# A minibinder against a FeoA-like domain, round by round

The surface covered by this binder lies mainly on the target's strands and adjoining loops, with a helix along one edge. It offers hydrophobic side chains, several arginines and exposed backbone. The target is a ferrous iron transporter FeoA-like domain-containing protein from Rhodospirillaceae, and the sequence may represent one domain of it.

Target sequence: MTHLSPQTSQGQTAPVTVRALPLGEAREGDVVRVITFRGGGRAVEELLAAGLTPGRVCSVAGMGPGGAVLVDFEGRRLAIGGNVARDIWVRLVGA

Starting binder, a helical design of 93 residues: MSGLSPEELIELFAEVAEILMEISPGFALSLRIKIKLMRKNPTLENIELYLIDLIAIIDIVNDMYDDPEIKERLSIARKKAEELLRGVREKMQ

This is the structural model for those sequences.
Amino acid sequence: MTHLSPQTSQGQTAPVTVRALPLGEAREGDVVRVITFRGGGRAVEELLAAGLTPGRVCSVAGMGPGGAVLVDFEGRRLAIGGNVARDIWVRLVGA
Amino acid sequence: MSGLSPEELIELFAEVAEILMEISPGFALSLRIKIKLMRKNPTLENIELYLIDLIAIIDIVNDMYDDPEIKERLSIARKKAEELLRGVREKMQ
Repeated sequence: MTHLSPQTSQGQTAPVTVRALPLGEAREGDVVRVITFRGGGRAVEELLAAGLTPGRVCSVAGMGPGGAVLVDFEGRRLAIGGNVARDIWVRLVGA
Repeated sequence: MSGLSPEELIELFAEVAEILMEISPGFALSLRIKIKLMRKNPTLENIELYLIDLIAIIDIVNDMYDDPEIKERLSIARKKAEELLRGVREKMQ
């Protein structure tokens, strides 16, 4: 069980690491890029039709009960329910 | 070779999408969309971003599913993605 001051200096070549999180775990003010969706069918089709496509950059305008998320992109505002937001994977932009 | 081939990149994404179609059509669909985006604008900057996203998707799937056949196939694809990403980053230095 490793306590480490030097996080990645354990003597092995570190694999590429990507900090991805579910959109429902984002915070107000975060700028994120959509990576992928878990699940399929109608929910994903509705997200794509709304413009929340892979690669889209959004800002998180607010959080609601149950993990609901309000996102802004391209002059639009989209409300996403918590059950759907946990299936949208994003990464922080600019890190 | 010069280390960057759009066709090799697109083939890798298509292979992973095919694997993922049996697990989650949403994961597969997001990769197919990235293939379309790469064909439209295959800059080094975009290729780096898409490779990072591919690796992230593989890692997300591996955390969610304990299918050793799927893990083995994704492991091969992940190694290819890491190699391509390293090459892209070296060209950007």

All structures and binding outcomes here were computed, and none was measured. A script chose the changes, and each round was built on and compared with the incumbent, the best design up to that point.

## Round 1

Changing binder aspartate 53 to proline and tyrosine 65 to glutamine made predicted binding far weaker. Asp53, in helix 3, had rested against target Ile35 and formed a salt bridge with Arg91, while Tyr65, in a loop, only grazed target Arg38. The variant had no reliable placement. Proline removes the charge and tends to disrupt helices, making it the likelier cause, though neither change was tested alone. Both were dropped.

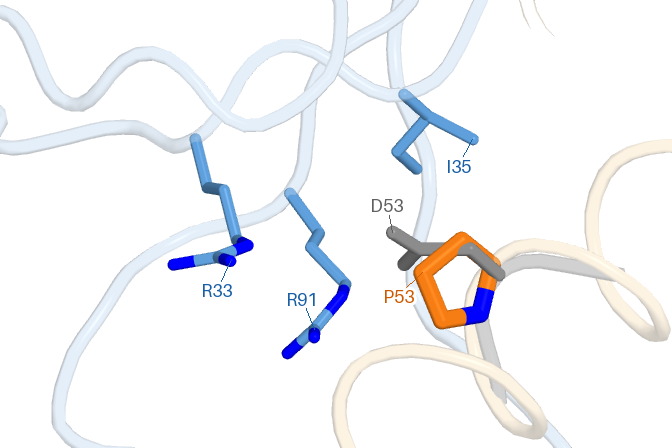
Aspartate 53 to proline, laid onto the earlier pose by target Arg33, Ile35 and Arg91, with the old side chain gray, the new one orange and target residues blue. Dashes in these pictures mark polar contacts in a single prediction; some don't hold up in repeat predictions, and the text doesn't count them.

## Round 2

With binder lysine 34 to tryptophan and alanine 56 to valine, the design ranked about the same. Lys34, in helix 2, had made only glancing contact. Tryptophan lay against target Arg33, Ile35, Pro54 and Gly55 and hydrogen-bonded to the Ile35 backbone. In helix 3, valine kept alanine's contact with target Val18 but lost Ile35, and binder Ile52 and Leu85 came away from target Arg91 and Val16, respectively. Gains and losses may have cancelled. The incumbent stayed.

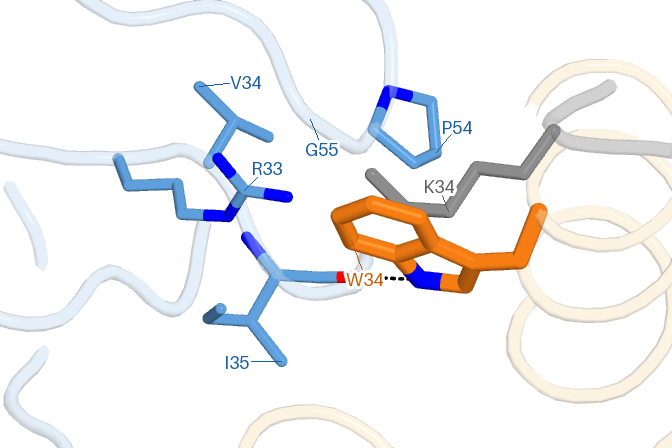
Lysine 34 to tryptophan, with target Arg33, Val34, Ile35, Pro54 and Gly55.

## Round 3

Predicted affinity fell sharply on changing binder leucine 37 to threonine and isoleucine 57 to lysine. Leu37, in helix 2, had just brushed target Pro54, whereas Ile57, in helix 3, had sat against target Ile35 and Thr36. The model could no longer place the binder with confidence. Burying a charge there would plausibly be costly, but the threonine may have contributed. Neither was kept.

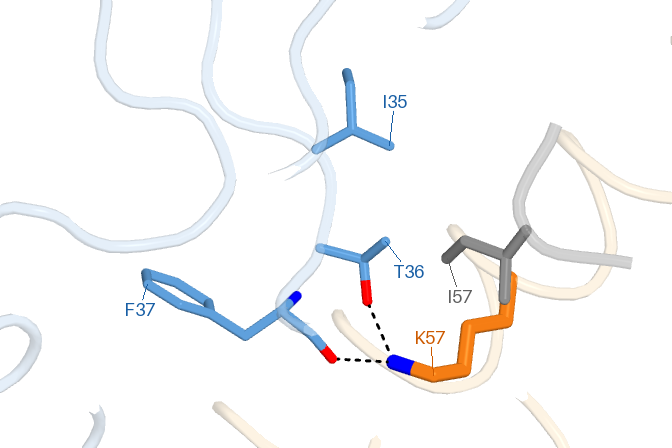
Isoleucine 57 to lysine, with target Ile35, Thr36 and Phe37.

## Round 4

Binder aspartate 53 to isoleucine, together with arginine 78 to valine, ranked far worse, and no dependable pose emerged. Isoleucine could not reproduce the salt bridge to target Arg91, nor could valine replace the hydrogen bond from Arg78, in helix 4, to the target Val16 backbone. Alongside round 1, this suggested a need for the acid at 53, although each round included another change. The pair was discarded.

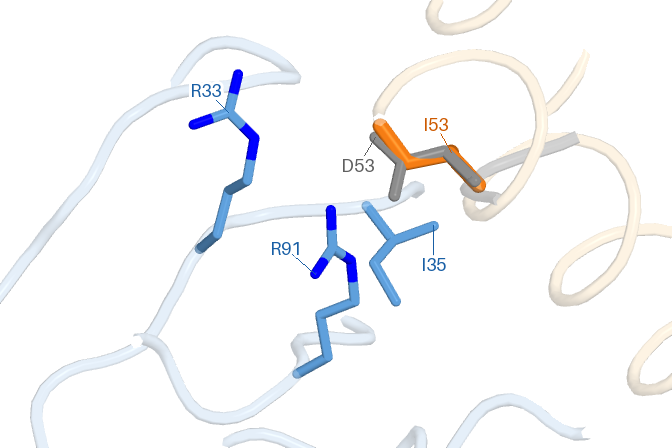
Aspartate 53 to isoleucine, laid onto the earlier pose by target Arg33, Ile35 and Arg91.

## Round 5

Binder serine 30 to leucine was predicted to be very harmful. From helix 2, Ser30 had hydrogen-bonded to target Thr36 and nestled against Thr36 and Pro54. With leucine, the binder's position became uncertain. The lost hydroxyl or leucine's particular shape may have been responsible. Serine was retained.

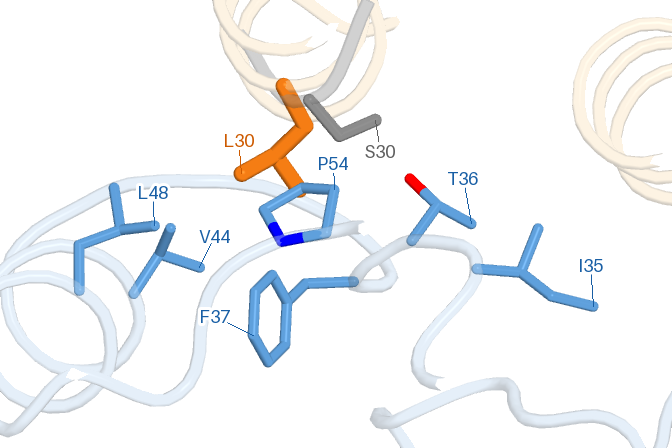
Serine 30 to leucine, with target Ile35, Thr36, Phe37, Val44, Leu48 and Pro54.

## Round 6

The variant carrying binder serine 24 to histidine was predicted to bind far worse. Ser24, in the loop before helix 2, had hydrogen-bonded to the backbone of target Gly39, and histidine yielded no trustworthy complex. A short hydroxyl side chain probably suited this close approach better than a ring. The change was rejected.

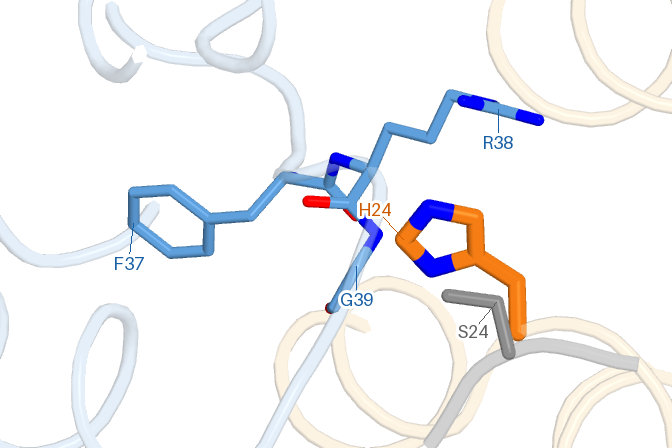
Serine 24 to histidine, laid onto the earlier pose by target Phe37, Arg38 and Gly39.

## Round 7

After binder lysine 34 to tyrosine, predicted binding was much stronger. Lysine had only skimmed target Val34, Ile35, Pro54 and Gly55. Tyrosine hydrogen-bonded to the Ile35 backbone and leaned on Pro54, while binder Asp53 gained contact with target Arg33. Aromatic rings sit well on proline, and this one apparently also put its hydroxyl within reach of the strand. The variant became the incumbent.

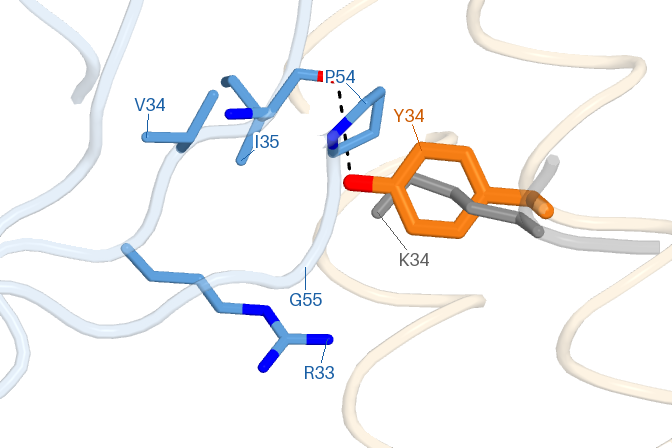
Lysine 34 to tyrosine, with target Arg33, Val34, Ile35, Pro54 and Gly55.

## Round 8

Binder leucine 49 to tyrosine ranked worse. Both side chains lay against target Arg33 from helix 3, so the ring found no new partner, and the contacts did not explain the decline. Leucine stayed.

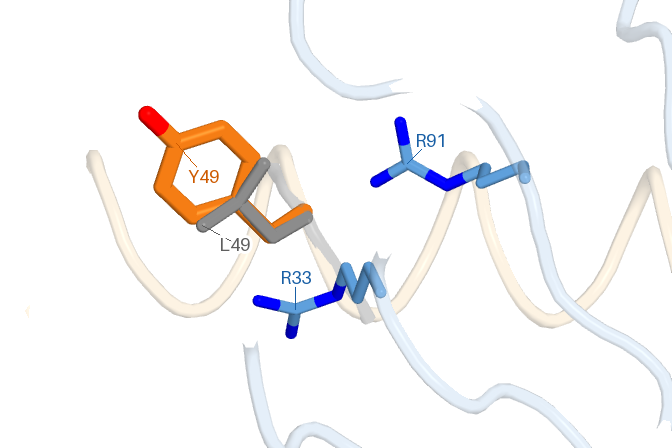
Leucine 49 to tyrosine, with target Arg33 and Arg91.

## Round 9

Shortening binder isoleucine 55 to valine left predicted affinity about level. Firm contact from helix 3 with target Val16 and Val18 became marginal, while binder Ile60 picked up target Ile35, perhaps in compensation. The incumbent kept isoleucine.

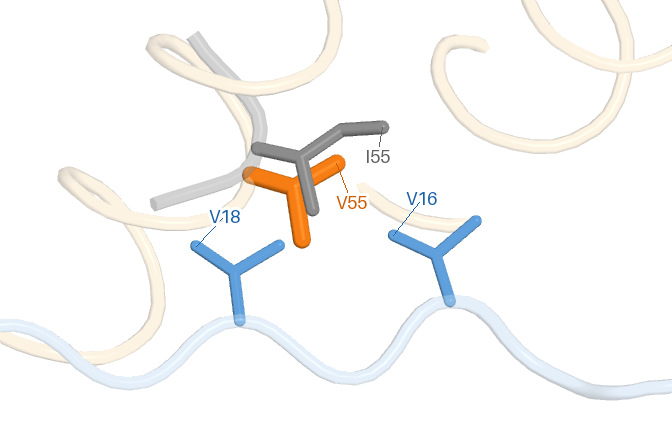
Isoleucine 55 to valine, with target Val16 and Val18.

## Round 10

Binder tyrosine 34 to tryptophan was predicted to bind far worse. Tryptophan touched target Ile35 and Pro54 but lacked tyrosine's bond to the Ile35 backbone. Binder Ser30 took up a bond to that backbone and contact with Pro54, while binder Ile33 lost target Leu48, suggesting that the larger ring shifted helix 2. Tryptophan had made the backbone bond in round 2 without a net gain, so tyrosine's advantage probably involved shape as well. Tyr34 remained.

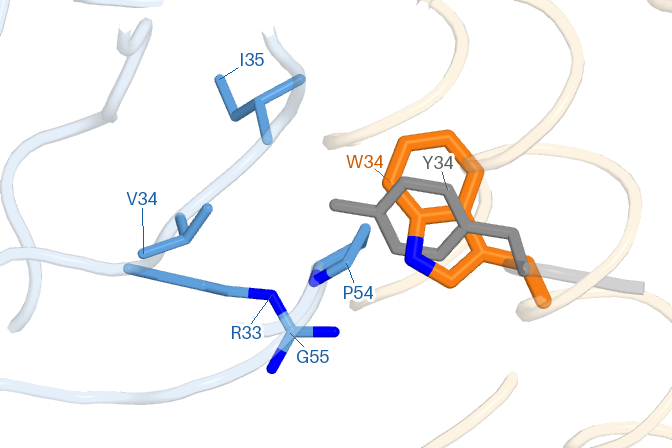
Tyrosine 34 to tryptophan, with target Arg33, Val34, Ile35, Pro54 and Gly55.

## Round 11

Binder glutamate 82 to valine was predicted to be harmless, with no clear benefit. Either residue reached target Val16 from helix 4, so this contact seemed indifferent to charge. The change was not adopted.

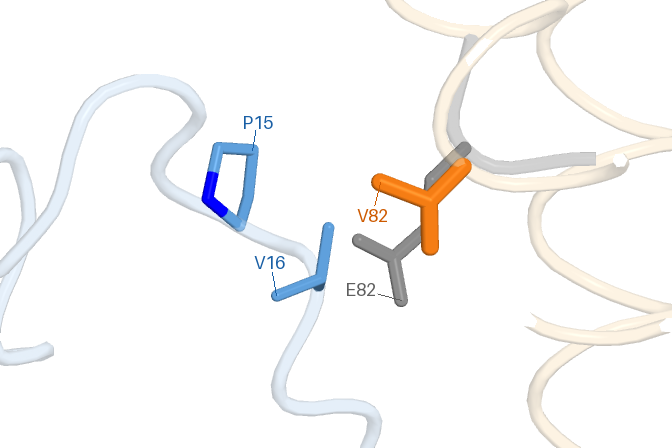
Glutamate 82 to valine, with target Pro15 and Val16.

## Round 12

Predicted binding was weaker with binder phenylalanine 27 to threonine and serine 30 to isoleucine. Phe27, in helix 2, had covered target Thr36, Phe37 and Arg38, while threonine offered only a hydrogen bond to the Phe37 backbone. Ile30 gave up serine's hydrogen bond to target Thr36 but lay against Thr36, Phe37, Val44 and Pro54. Binder Met64 also lost target Trp89. Despite the result with leucine, position 30 could evidently hold a larger residue, at least beside Thr27. Neither change went forward.

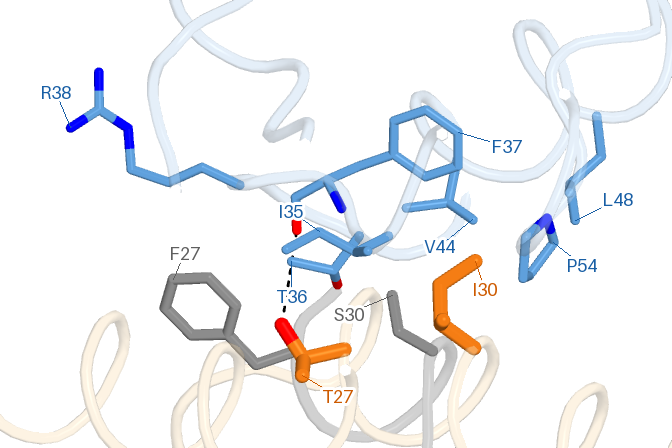
Serine 30 to isoleucine and phenylalanine 27 to threonine, with target Ile35, Thr36, Phe37, Arg38, Val44, Leu48 and Pro54.

## Round 13

Predicted affinity rose with binder leucine 29 to isoleucine. From helix 2, leucine had scarcely reached Val44 and Leu48 on the target's helix. Isoleucine settled against Val44, and binder Gly26 regained the backbone hydrogen bond to target Gly39 seen in the starting design. Branching nearer the backbone may have seated this end of helix 2 more snugly. This design took over as incumbent.

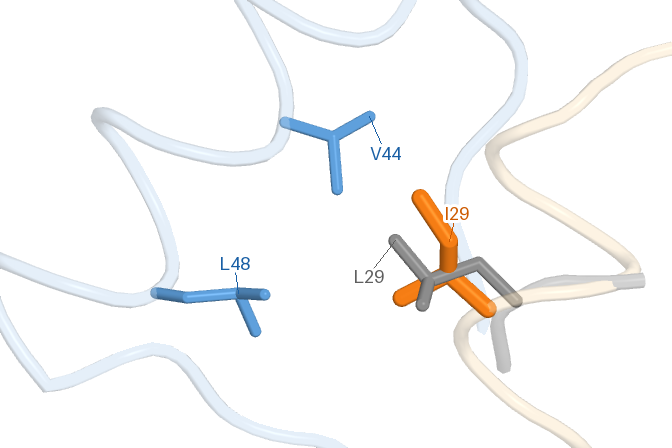
Leucine 29 to isoleucine, with target Val44 and Leu48.

## Round 14

Binder arginine 86 to histidine made little difference to predicted binding. Arginine, in helix 4, had rested on target Thr13, and histidine merely brushed Gln12. This peripheral contact appeared dispensable, but the incumbent stood.

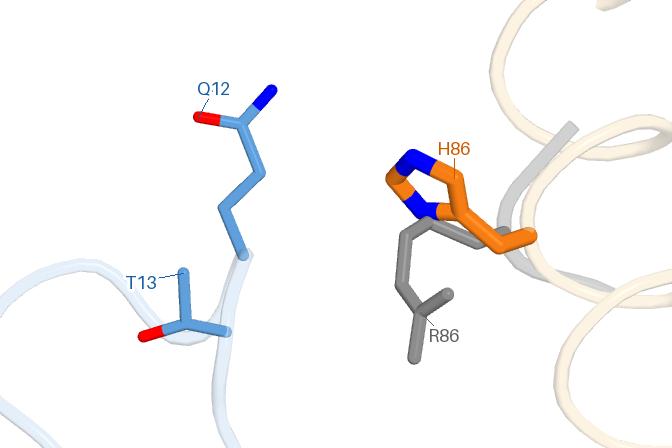
Arginine 86 to histidine, with target Gln12 and Thr13.

## Round 15

On its own, binder phenylalanine 27 to threonine ranked far worse. The ring's broad contact with target Thr36, Phe37 and Arg38 dwindled to light touches on the first two, and the backbone bond to Phe37 disappeared. Binder Ser24, Ile29 and Met64 also lost target Gly39, Val44 and Trp89, respectively. The ring therefore seemed to steady much of the interface. Ile30 may have cushioned its loss in round 12, though the incumbents differed. Phe27 was preserved.

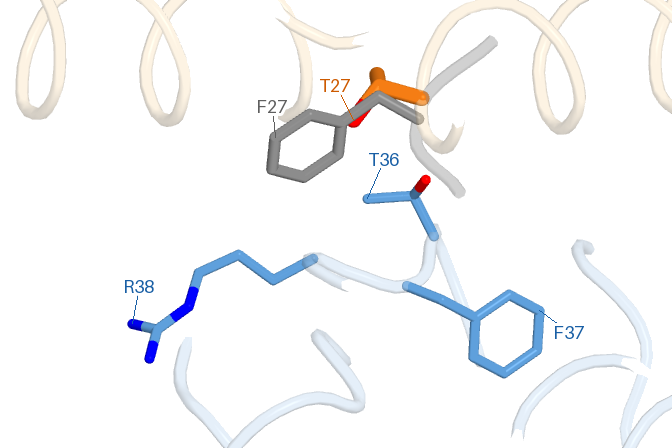
Phenylalanine 27 to threonine, with target Thr36, Phe37 and Arg38.

## Round 16

Binder valine 16 to alanine, combined with isoleucine 60 to valine, was predicted to bind better. Binder position 16, in helix 1, had no persistent target contact before or after. In helix 3, Val60 kept isoleucine's contact with target Trp89 but lost Ala20. The contacts did not explain the gain, and neither change could be credited separately. Both were carried forward.

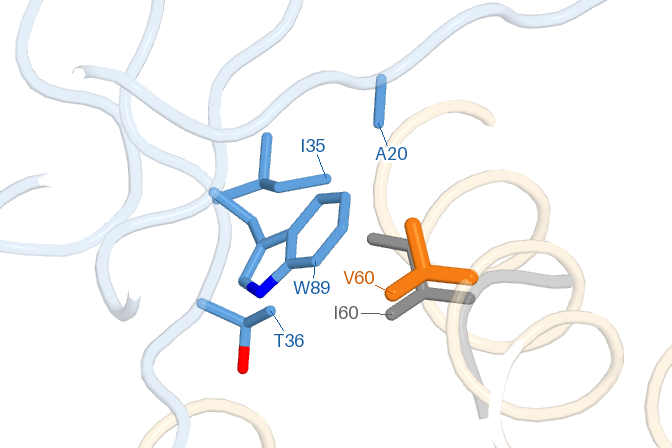
Isoleucine 60 to valine, with target Ala20, Ile35, Thr36 and Trp89.

## The resulting design

The best design came from round 16 and carried valine 16 to alanine, leucine 29 to isoleucine, lysine 34 to tyrosine and isoleucine 60 to valine. It was predicted to bind far better than the start, with a confidently modelled interface.

Final binder: MSGLSPEELIELFAEAAEILMEISPGFAISLRIYIKLMRKNPTLENIELYLIDLIAIIDVVNDMYDDPEIKERLSIARKKAEELLRGVREKMQ

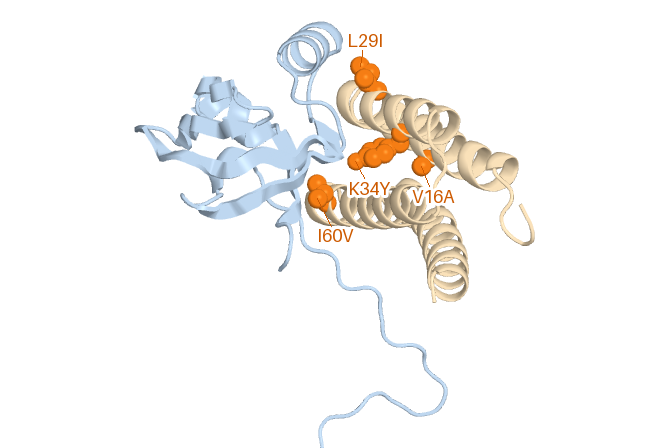
The final complex, with the target pale blue, the binder pale orange and side chains that differ from the start as orange spheres.

## What this target wants

Along binder helix 2 and the preceding loop, the predictions favored Phe27 across target Thr36 to Arg38, Ile29 against Val44, and Tyr34 on Pro54 with a hydrogen bond to the Ile35 backbone. The small polar Ser24 and Ser30 were favored for bonding to target Gly39 and Thr36.

On helix 3, the favored design paired Asp53 with target Arg33 and Arg91. Its nonpolar side chains set Leu49 against target Arg33, Ile52, Ile55 and Ala56 around Val18, Ile57 on Ile35 and Thr36, and Val60 and Met64 on Trp89. Binder positions 55, 82 and 86 tolerated the substitutions tried.

The predictions argued against histidine at binder position 24, threonine at 27, leucine at 30, tyrosine at 49 and tryptophan in place of Tyr34. Removing the acid at 53 or placing lysine at 57 also looked unfavorable, though that evidence came only from paired changes.